The target is the TnpV protein from Bacillota.

Target sequence: MAETFGIKYREENGIKYPVLEEEMNEEEIMAQLNRYGRRAAIHFKSLDPERYQVLLLNGKLFPMLQNIEKEAEEMHDHLMEQTVEKMRKTEQVRPEDTMAMASLRTQADMEVRRQVIEEMLQKLA

Starting nanobody, numbered sequentially along the chain: QVQLQESGGGLVQAGGSLRLSCAVSGITSSNYSVYWYRQAPGKQRELVAIIFSFGITLYADSAKGRFTISRDNTKNTVYLQMDNLKPEDTAVYYCNARYRGESYWGQGTQVTVSS

Here is the predicted structure of the unmutated complex.
């Protein structure tokens, strides 16, 4: 699916047709979600499958998940900045040590993802 | 249509406190985040604090320990409590709501901190 200024498209026989977000099926929705959106969708479907289906059928599932995933990514970016700096000071790593900093960023990413997922899933309860 | 209205700005002496409010209308759920920004004369707009719809708050270094962002979902209003104000906090403060990939801005409220 292609997107131009917030309008999503699908292509059939070389012709692009607009796809309204309210008309997306589950497969199209999952393909458009980022890592956090997909995790939220899986959890929500498991937690409350009836409400999941209602939101899917009335076209409100994707807008809800899209909002959640965008907030999760913004939270991730801001927490990464704070977490890397905290870890750098704790481990006394010089910023110019590129290999050590790359290792710190990998560790921070894993911890931040865990924290963001935890917070995101609590919202879905 | 989504509308944001800031209030609570004014003139205050250094060391004092103000509470800014951002009243949000036109969003039928609490599933939005609010960012507070500020812009001093001749400077770029800078982030002050964020409150996400899932409750996490984040602060810029300049605000940490002195400012507190909070929300009251029953009033659809987000607050920025500013304590121990300094002259360098003088700026126009803007709230910015983010909902479903869209960004909505208030008109801004002036905060002036005198020495």
């Amino acid at each position: 699916m292609a997107e131009t200024f917030g309008i999503k498209y699908r292509e059939e026989n070389g012709i692009k047709y607009p796809v309204l977000e309210e008309e997306m099926n589950e497969e199209e929705i999952m393909a458009q979600l980022n890592r956090y959106g997909r995790r939220a969708a899986i959890h929500f479907k498991s937690l409350d499958p009836e409400r999941y289906q209602v939101l899917l059928l009335n076209g409100k599932l994707f807008p809800m998940l899209q909002n959640i995933e965008k907030e999760a990514e913004e939270m991730h970016d801001h927490l990464m900045e704070q977490t890397v700096e905290k870890m750098r000071k704790t481990e006394q790593v010089r910023p110019e040590d590129t290999m050590a900093m790359a290792s710190l960023r990998t560790q921070a990413d894993m911890e931040v993802r865990r924290q963001v997922i935890e917070e995101m899933l609590q919202k879905l309860a | 249509q989504v509308q944001l209205q800031e209030s609570g700005g004014g003139l205050v002496q250094a060391g004092g406190s103000l509470r800014l409010s951002c009243a949000v209308s036109g969003i039928t759920s609490s599933n939005y985040s609010v960012y507070w920004y500020r812009q001093a004369p001749g400077k770029q707009r800078e982030l002050v604090a964020i409150i996400f719809s899932f409750g996490i708050t984040l602060y810029a270094d300049s605000a940490k320990g002195r400012f507190t962002i909070s929300r009251d979902n029953t009033k659809n209003t987000v607050y920025l409590q500013m304590d121990n104000l300094k002259p360098e906090d003088t700026a126009v403060y803007y709230c910015n709501a983010r909902y479903r990939g869209e960004s909505y801005w208030g008109q801004g409220t002036q905060v002036t901190v005198s020495s």

All structures and binding changes described here are computational predictions, unconfirmed by measurement.

## Trial 1

After Phe52Tyr, the binder shows a predicted loss in affinity relative to the starting nanobody. The swap adds a hydroxyl to a CDR2 ring. Neither molecule can be placed reliably on the target, so no contact explains the loss.

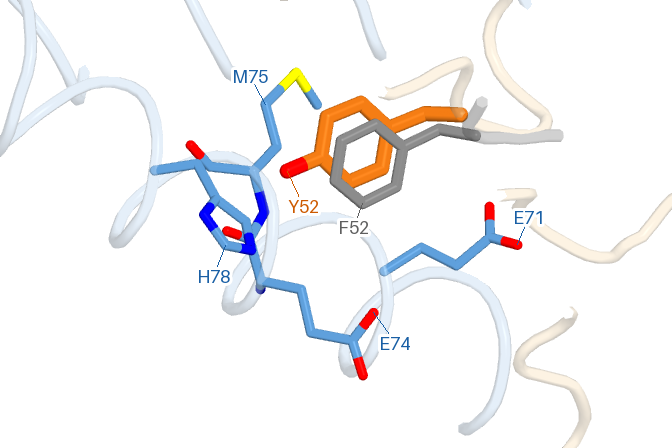
Phe52Tyr with target Glu71, Glu74, Met75 and His78, showing the old side chain in gray, the new in orange and target residues in blue. These views use one predicted model apiece and draw its polar contacts as dashes; the discussion ignores those that don't recur across predictions.

## Trial 2

The Tyr35Phe variant is predicted to engage the target less strongly than the starting nanobody. This CDR1 ring loses its hydroxyl, but with both placements uncertain, no hydrogen-bond partner can be identified.

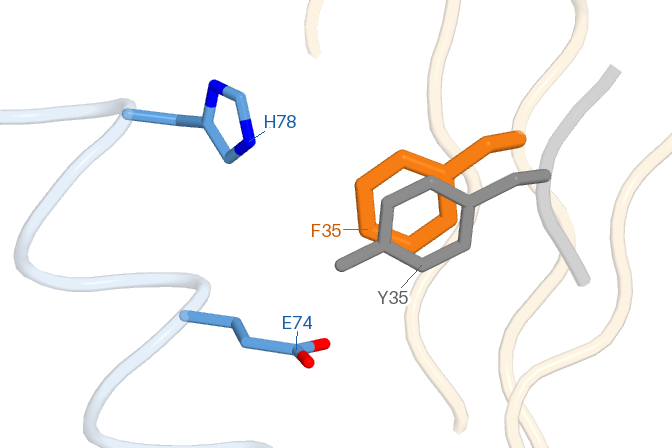
Tyr35Phe with target Glu74 and His78.

## Trial 3

Introducing Tyr35Lys + Arg98Thr is expected to lower binding. CDR1 gains a positive charge and CDR3 loses one, yet the binding mode stays unresolved and the cause unknown. The starting nanobody remains the working design.

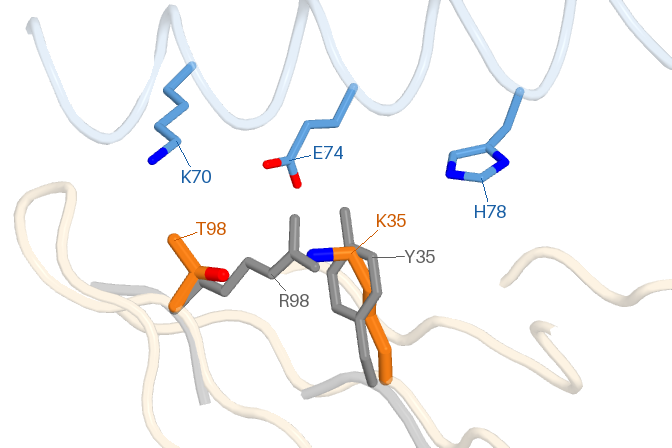
Tyr35Lys + Arg98Thr with target Lys70, Glu74 and His78.

## Trial 4

Ser30Gly + Arg100Tyr probably tightens binding in the model, and the pair enters the working design. A credible pose now appears. Tyr100 in CDR3 rests against target Tyr9, Pro18, Pro63 and Asn67, and its backbone hydrogen-bonds to Tyr9 and Asn67. Gly30 in CDR1 makes no lasting contact. An aromatic ring plausibly suits this proline-rich patch better than a charge, although the swaps are not separated here.

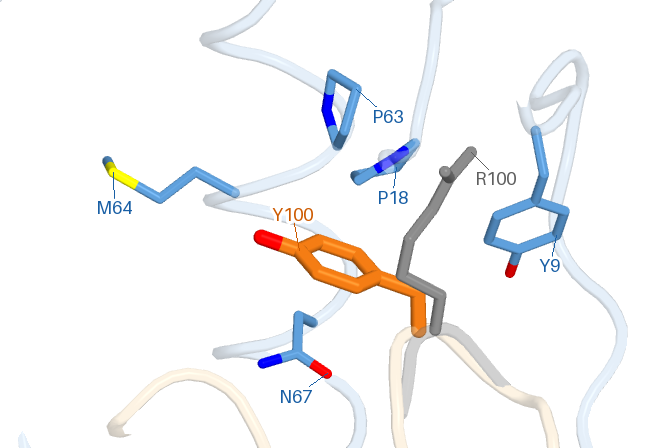
Arg100Tyr with target Tyr9, Pro18, Pro63 and Asn67, the old binder superposed on the new pose.

## Trial 5

After Phe54Asn + Tyr100Arg, predicted affinity falls far below that of the working design. The variant gives up the CDR2 ring lying against target Glu71, Met75 and Lys123, along with the newly acquired CDR3 ring, and its pose becomes uncertain. Either loss of nonpolar surface could be responsible.

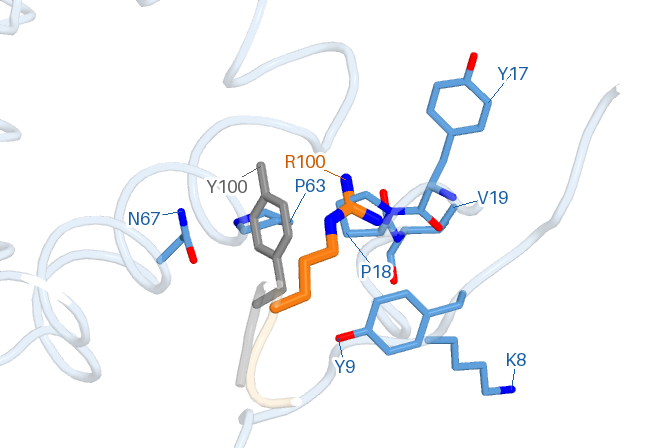
Tyr100Arg with target Tyr9, Pro18, Pro63 and Asn67, the variant superposed on the earlier pose.

## Trial 6

The Gly26Leu + Arg98His variant engages the target less strongly, by prediction, than the working design. Gly26 in CDR1 had formed a backbone-to-backbone hydrogen bond with target Lys16, and Arg98 a salt bridge with target Glu74. No dependable pose remains. Leucine may constrain the backbone, and the shorter, mostly neutral histidine is a poor substitute in a salt bridge.

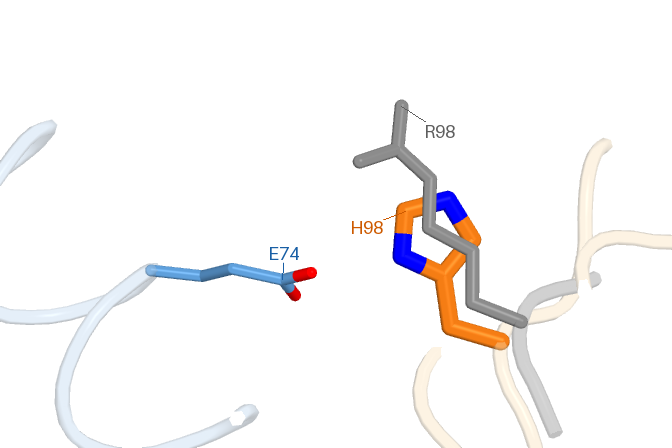
Arg98His with target Glu74.

## Trial 7

Introducing Thr28Ile + Phe52His is predicted to lower binding sharply. In the working design, Thr28 in CDR1 only grazes target Ile15, whereas Phe52 lies against target Glu74 and Met75. The variant cannot be placed with confidence. The smaller, more polar ring at 52 is the likelier cause, though it is not tested alone.

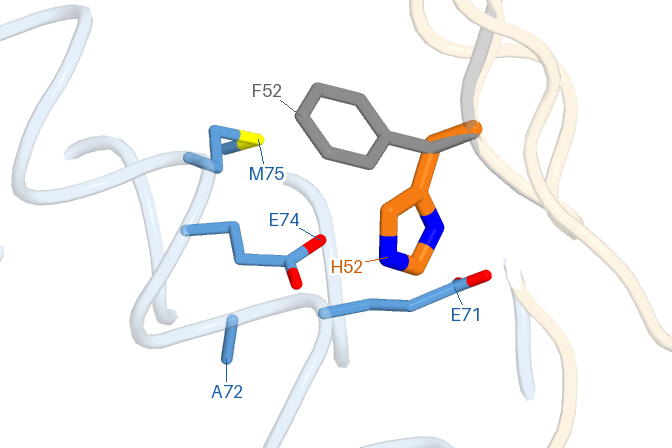
Phe52His with target Glu71, Glu74 and Met75, the variant superposed on the earlier pose.

## Trial 8

Tyr104Asp probably leaves the binder binding far less tightly, as modelled. Tyr104 in CDR3 had hydrogen-bonded to target Lys16. Aspartate could in principle pair with lysine, but the pose becomes unreliable, suggesting that the reach or bulk of tyrosine matters more here than complementary charge.

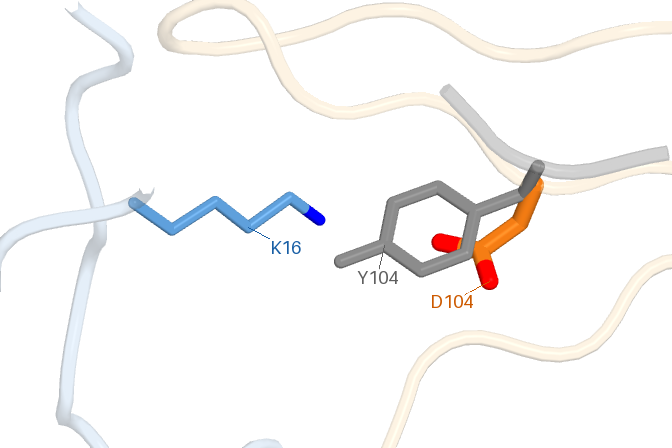
Tyr104Asp with target Lys16.

## Trial 9

After Ser33Thr + Phe52Lys, the binder shows a large computed loss in affinity and has no well-defined pose. The backbone of Ser33 in CDR1 had hydrogen-bonded to target Glu71. Threonine retains that backbone, so suspicion falls on Lys52, which lacks a flat face for target Met75, though both swaps may contribute.

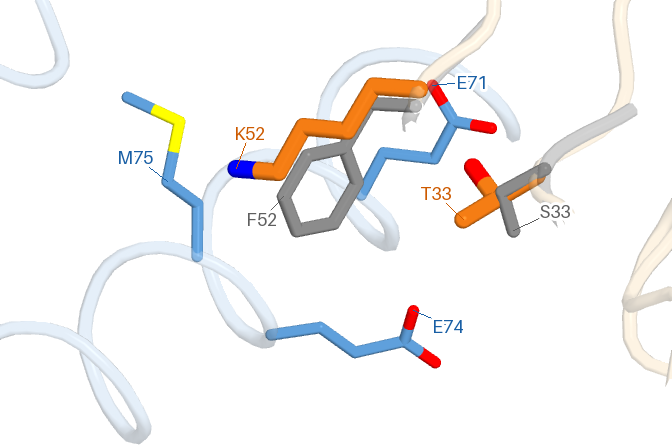
Ser33Thr + Phe52Lys with target Glu71, Glu74 and Met75, the variant superposed on the earlier pose.

## Trial 10

The Phe52Tyr variant, now built on Gly30 and Tyr100, is predicted to engage the target far less strongly than the working design. The ring that met target Glu74 and Met75 is retained, yet the placement becomes doubtful. This arrangement may not accommodate the hydroxyl, but the contacts do not show why.

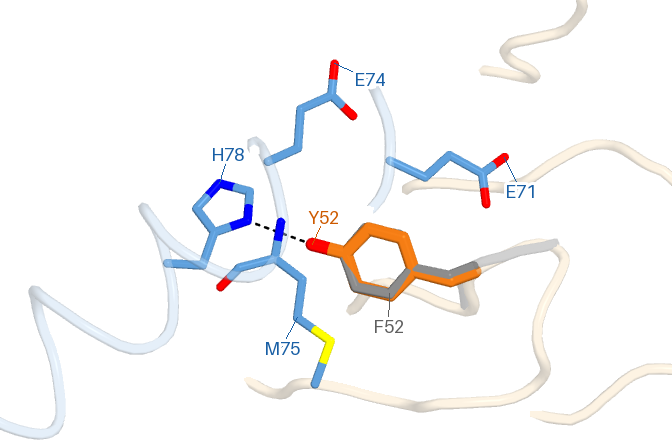
Phe52Tyr with target Glu71, Glu74, Met75 and His78.

## Trial 11

Introducing Tyr100Gly is expected to lower binding greatly. It removes the ring that covered target Tyr9, Pro18, Pro63 and Asn67, and no reliable pose survives. Since glycine can still form backbone hydrogen bonds, this pose appears to need the side chain, for packing or for limiting loop flexibility.

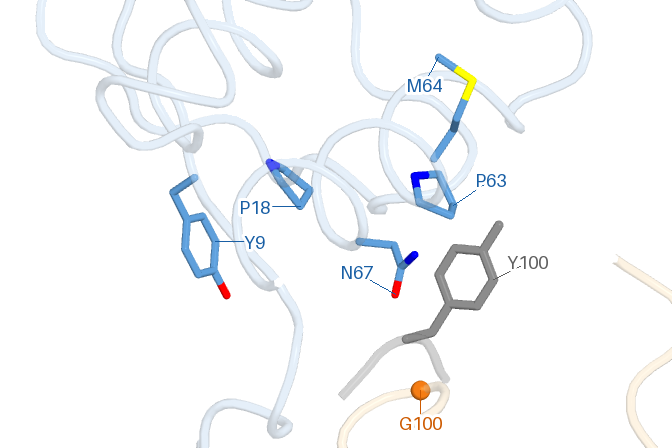
Tyr100Gly with target Tyr9, Pro18, Pro63 and Asn67.

## Trial 12

Phe52Arg probably weakens modelled binding by a wide margin. Although target Glu71 and Glu74 are nearby, the variant finds no settled pose. As with lysine, a positive charge seems unable to replace a ring against target Met75. The working design is still that of trial 4.

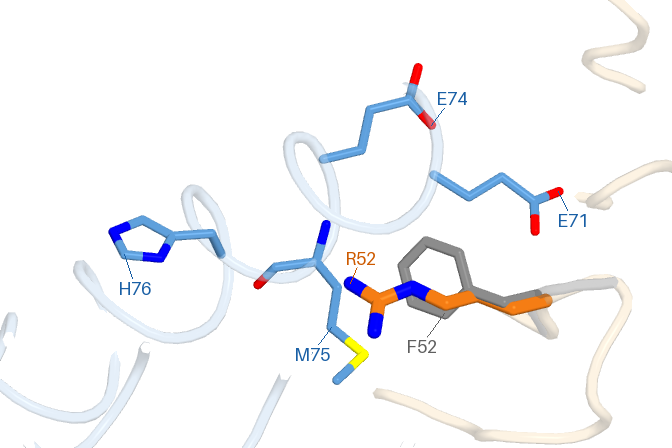
Phe52Arg with target Glu71, Glu74 and Met75, the variant superposed on the earlier pose.

## Trial 13

After Ile56Met, the binder shows a large predicted gain in affinity, and the swap is carried forward. Ile56 in CDR2 touched target Met75 and Glu119. Met56 keeps both and adds Glu71, Ala72 and Met120, presumably because its longer, unbranched chain fits further between the target's helices.

The pose also shifts. Binder Tyr35 gains a hydrogen bond to target His78, while Phe54 reaches target Ile68 and bonds through its backbone to Glu71. Binder Gln1 releases target Glu11, and Val2 and Gly26 release Lys16, so the interface leans more on CDR2.

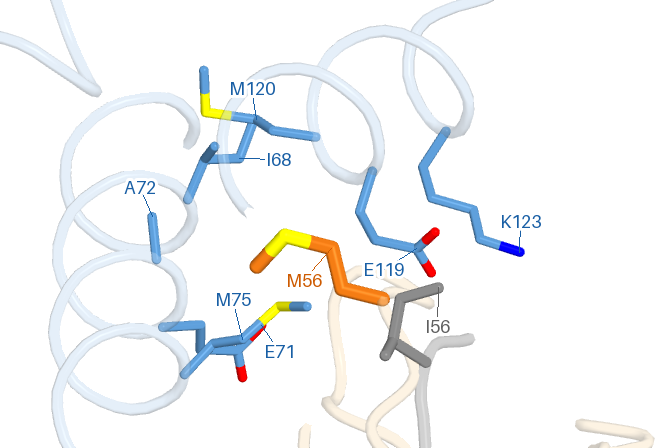
Ile56Met with target Glu71, Ala72, Met75, Glu119 and Met120.

## Trial 14

The Phe52Tyr + Leu58Phe variant is predicted to engage the target more strongly and becomes the working design. Tyr52 keeps the ring contacts with target Glu71, Glu74 and Met75, adding hydrogen bonds to Glu74 and the Met75 backbone. Also in CDR2, Phe58 retains leucine's contacts with target His78 and Leu79 but trades Met75 for Gln82.

The binder's Tyr59 backbone and framework Lys64 now hydrogen-bond to target Gln82. Binder Tyr35 exchanges its bond to His78 for packing against Glu74, and Thr57 loses a bond to Glu119. Phe52Tyr alone was unfavorable twice, so the shifted pose may now suit the hydroxyl, or Phe58 may outweigh its cost.

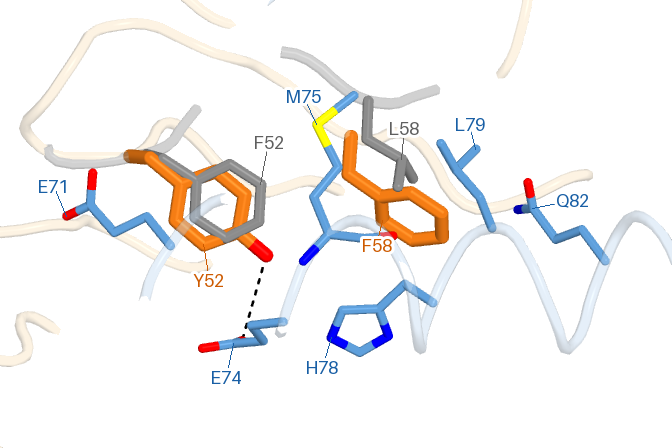
Phe52Tyr + Leu58Phe with target Glu71, Glu74, Met75, His78, Leu79 and Gln82.

## Trial 15

Introducing Phe54Ile raises predicted binding, and the swap is kept. Ile54 touches the same target residues as phenylalanine: Ile68, Met120, Lys123 and Leu124. Its backbone hydrogen bond to Glu71 is lost, while binder framework Asp61 gains one to target Gln82. A compact aliphatic group may fit this largely nonpolar pocket better, although the contacts alone do not establish that.

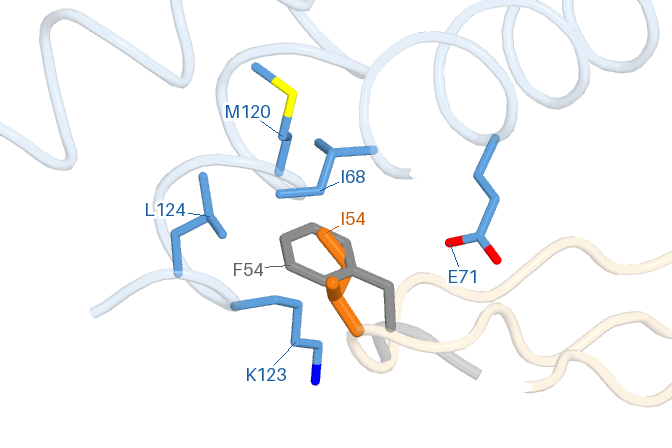
Phe54Ile with target Ile68, Glu71, Met120, Lys123 and Leu124.

## Trial 16

Phe58Asp + Tyr100Val probably leaves the binder binding far less tightly in the model, and in a different pose. Asp58 touches and hydrogen-bonds to target His78 but abandons Leu79 and Gln82. Tyr100 no longer had a persistent contact in the working design, whereas Val100 meets target Leu124. Replacing the ring at 58 with a small acid is the more plausible cause, though the swaps are confounded.

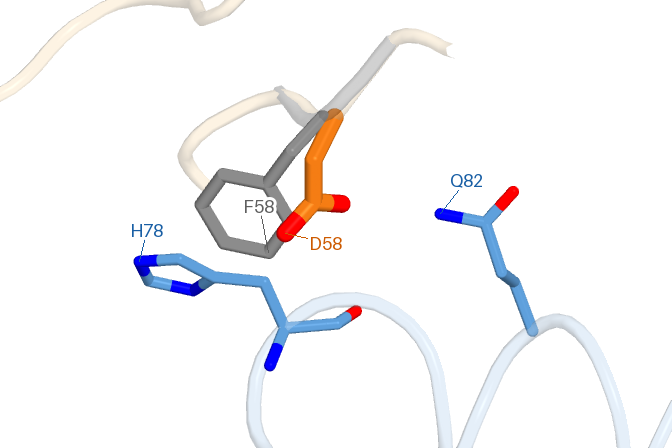
Phe58Asp with target His78 and Gln82, the old binder superposed on the new pose.

## Trial 17

After Tyr52Trp + Arg98His, predicted affinity is roughly level with that of the working design, which is retained. Trp52 keeps target Glu71, Glu74 and Met75, extends to His78, and hydrogen-bonds to Glu74 instead of the Met75 backbone. Binder Tyr35 loses its packing against Glu74. Arg98 had only brushed that glutamate, and His98 has no regular partner. The gains and losses may cancel.

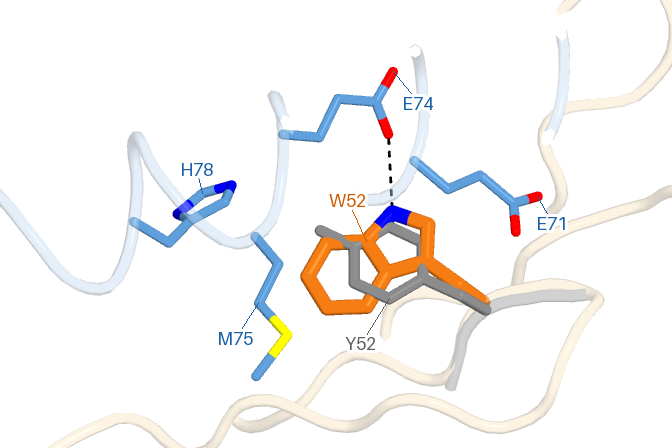
Tyr52Trp with target Glu71, Glu74, Met75 and His78.

## Trial 18

The Arg98Asn variant is predicted to engage the target about as strongly as the working design and is not adopted. Asn98 gives up a marginal contact with target Glu74, while binder Tyr52 gains a hydrogen bond there. Arg98, a salt-bridge partner in the earlier pose, now appears dispensable.

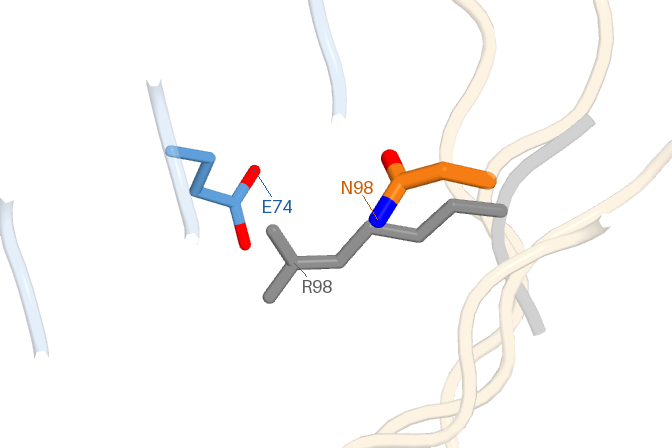
Arg98Asn with target Glu74.

## Trial 19

Introducing Phe58Thr is expected to lower binding steeply. Phenylalanine covered target His78, Leu79 and Gln82, whereas threonine only skims Met75, His78 and Leu79. Binder Tyr35 also loses its packing against target Glu74, and Asp61 its bond to Gln82. This single swap suggests that a bulky nonpolar group at 58 supports neighboring contacts as well as its own.

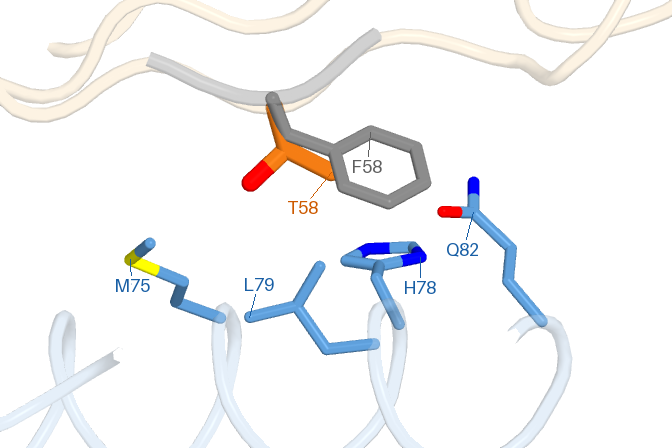
Phe58Thr with target Met75, His78, Leu79 and Gln82.

## Final design

The best design overall is that of trial 15, carrying Ser30Gly + Phe52Tyr + Phe54Ile + Ile56Met + Leu58Phe + Arg100Tyr. It is predicted to bind far more strongly than the starting nanobody, with a confidently modelled interface.

Final sequence: QVQLQESGGGLVQAGGSLRLSCAVSGITSGNYSVYWYRQAPGKQRELVAIIYSIGMTFYADSAKGRFTISRDNTKNTVYLQMDNLKPEDTAVYYCNARYYGESYWGQGTQVTVSS

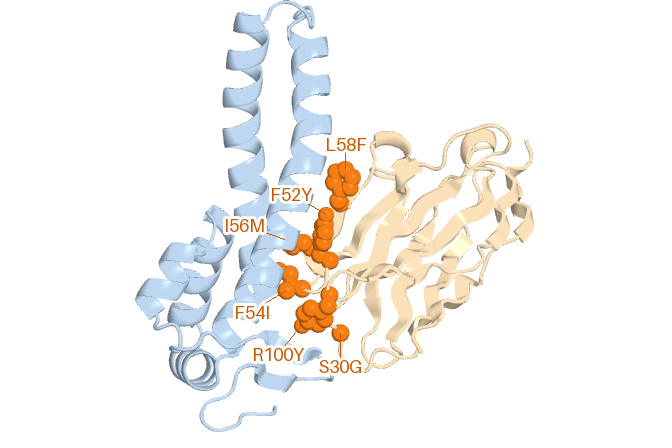
The final complex, with the target in pale blue, the binder in pale orange and side chains that differ from the start as orange spheres.

## What the target favors

The predictions favor a binder that presents CDR2 to the target helices spanning Asn67 to Gln82 and Val116 to Leu124. Binder position 54 suits a compact hydrophobic residue against target Ile68, Met120 and Leu124. Position 56 suits a long, flexible one reaching Ala72, Met75 and Met120. Position 58 calls for a bulky ring over His78, Leu79 and Gln82. Position 52 prefers a large aromatic beside Glu74 and Met75, with tyrosine and tryptophan tolerated in the later designs.

Hydrogen bonds surround this core. Binder Asn31 and Ser53 bond to target Asn67, Ser53 also to Glu71, Tyr35 to Glu74, and the Thr57 backbone to Glu119. Target Gln82 engages the Tyr59 backbone, Asp61 and Lys64.

The predictions argue against small polar or acidic residues at 58, and against positive charge at 52 despite the nearby glutamates, although the latter was tested only before the pose shifted. CDR3 supports the early pose but makes no steady contact in the final one, so they favor preserving the nonpolar fit of CDR2 above all.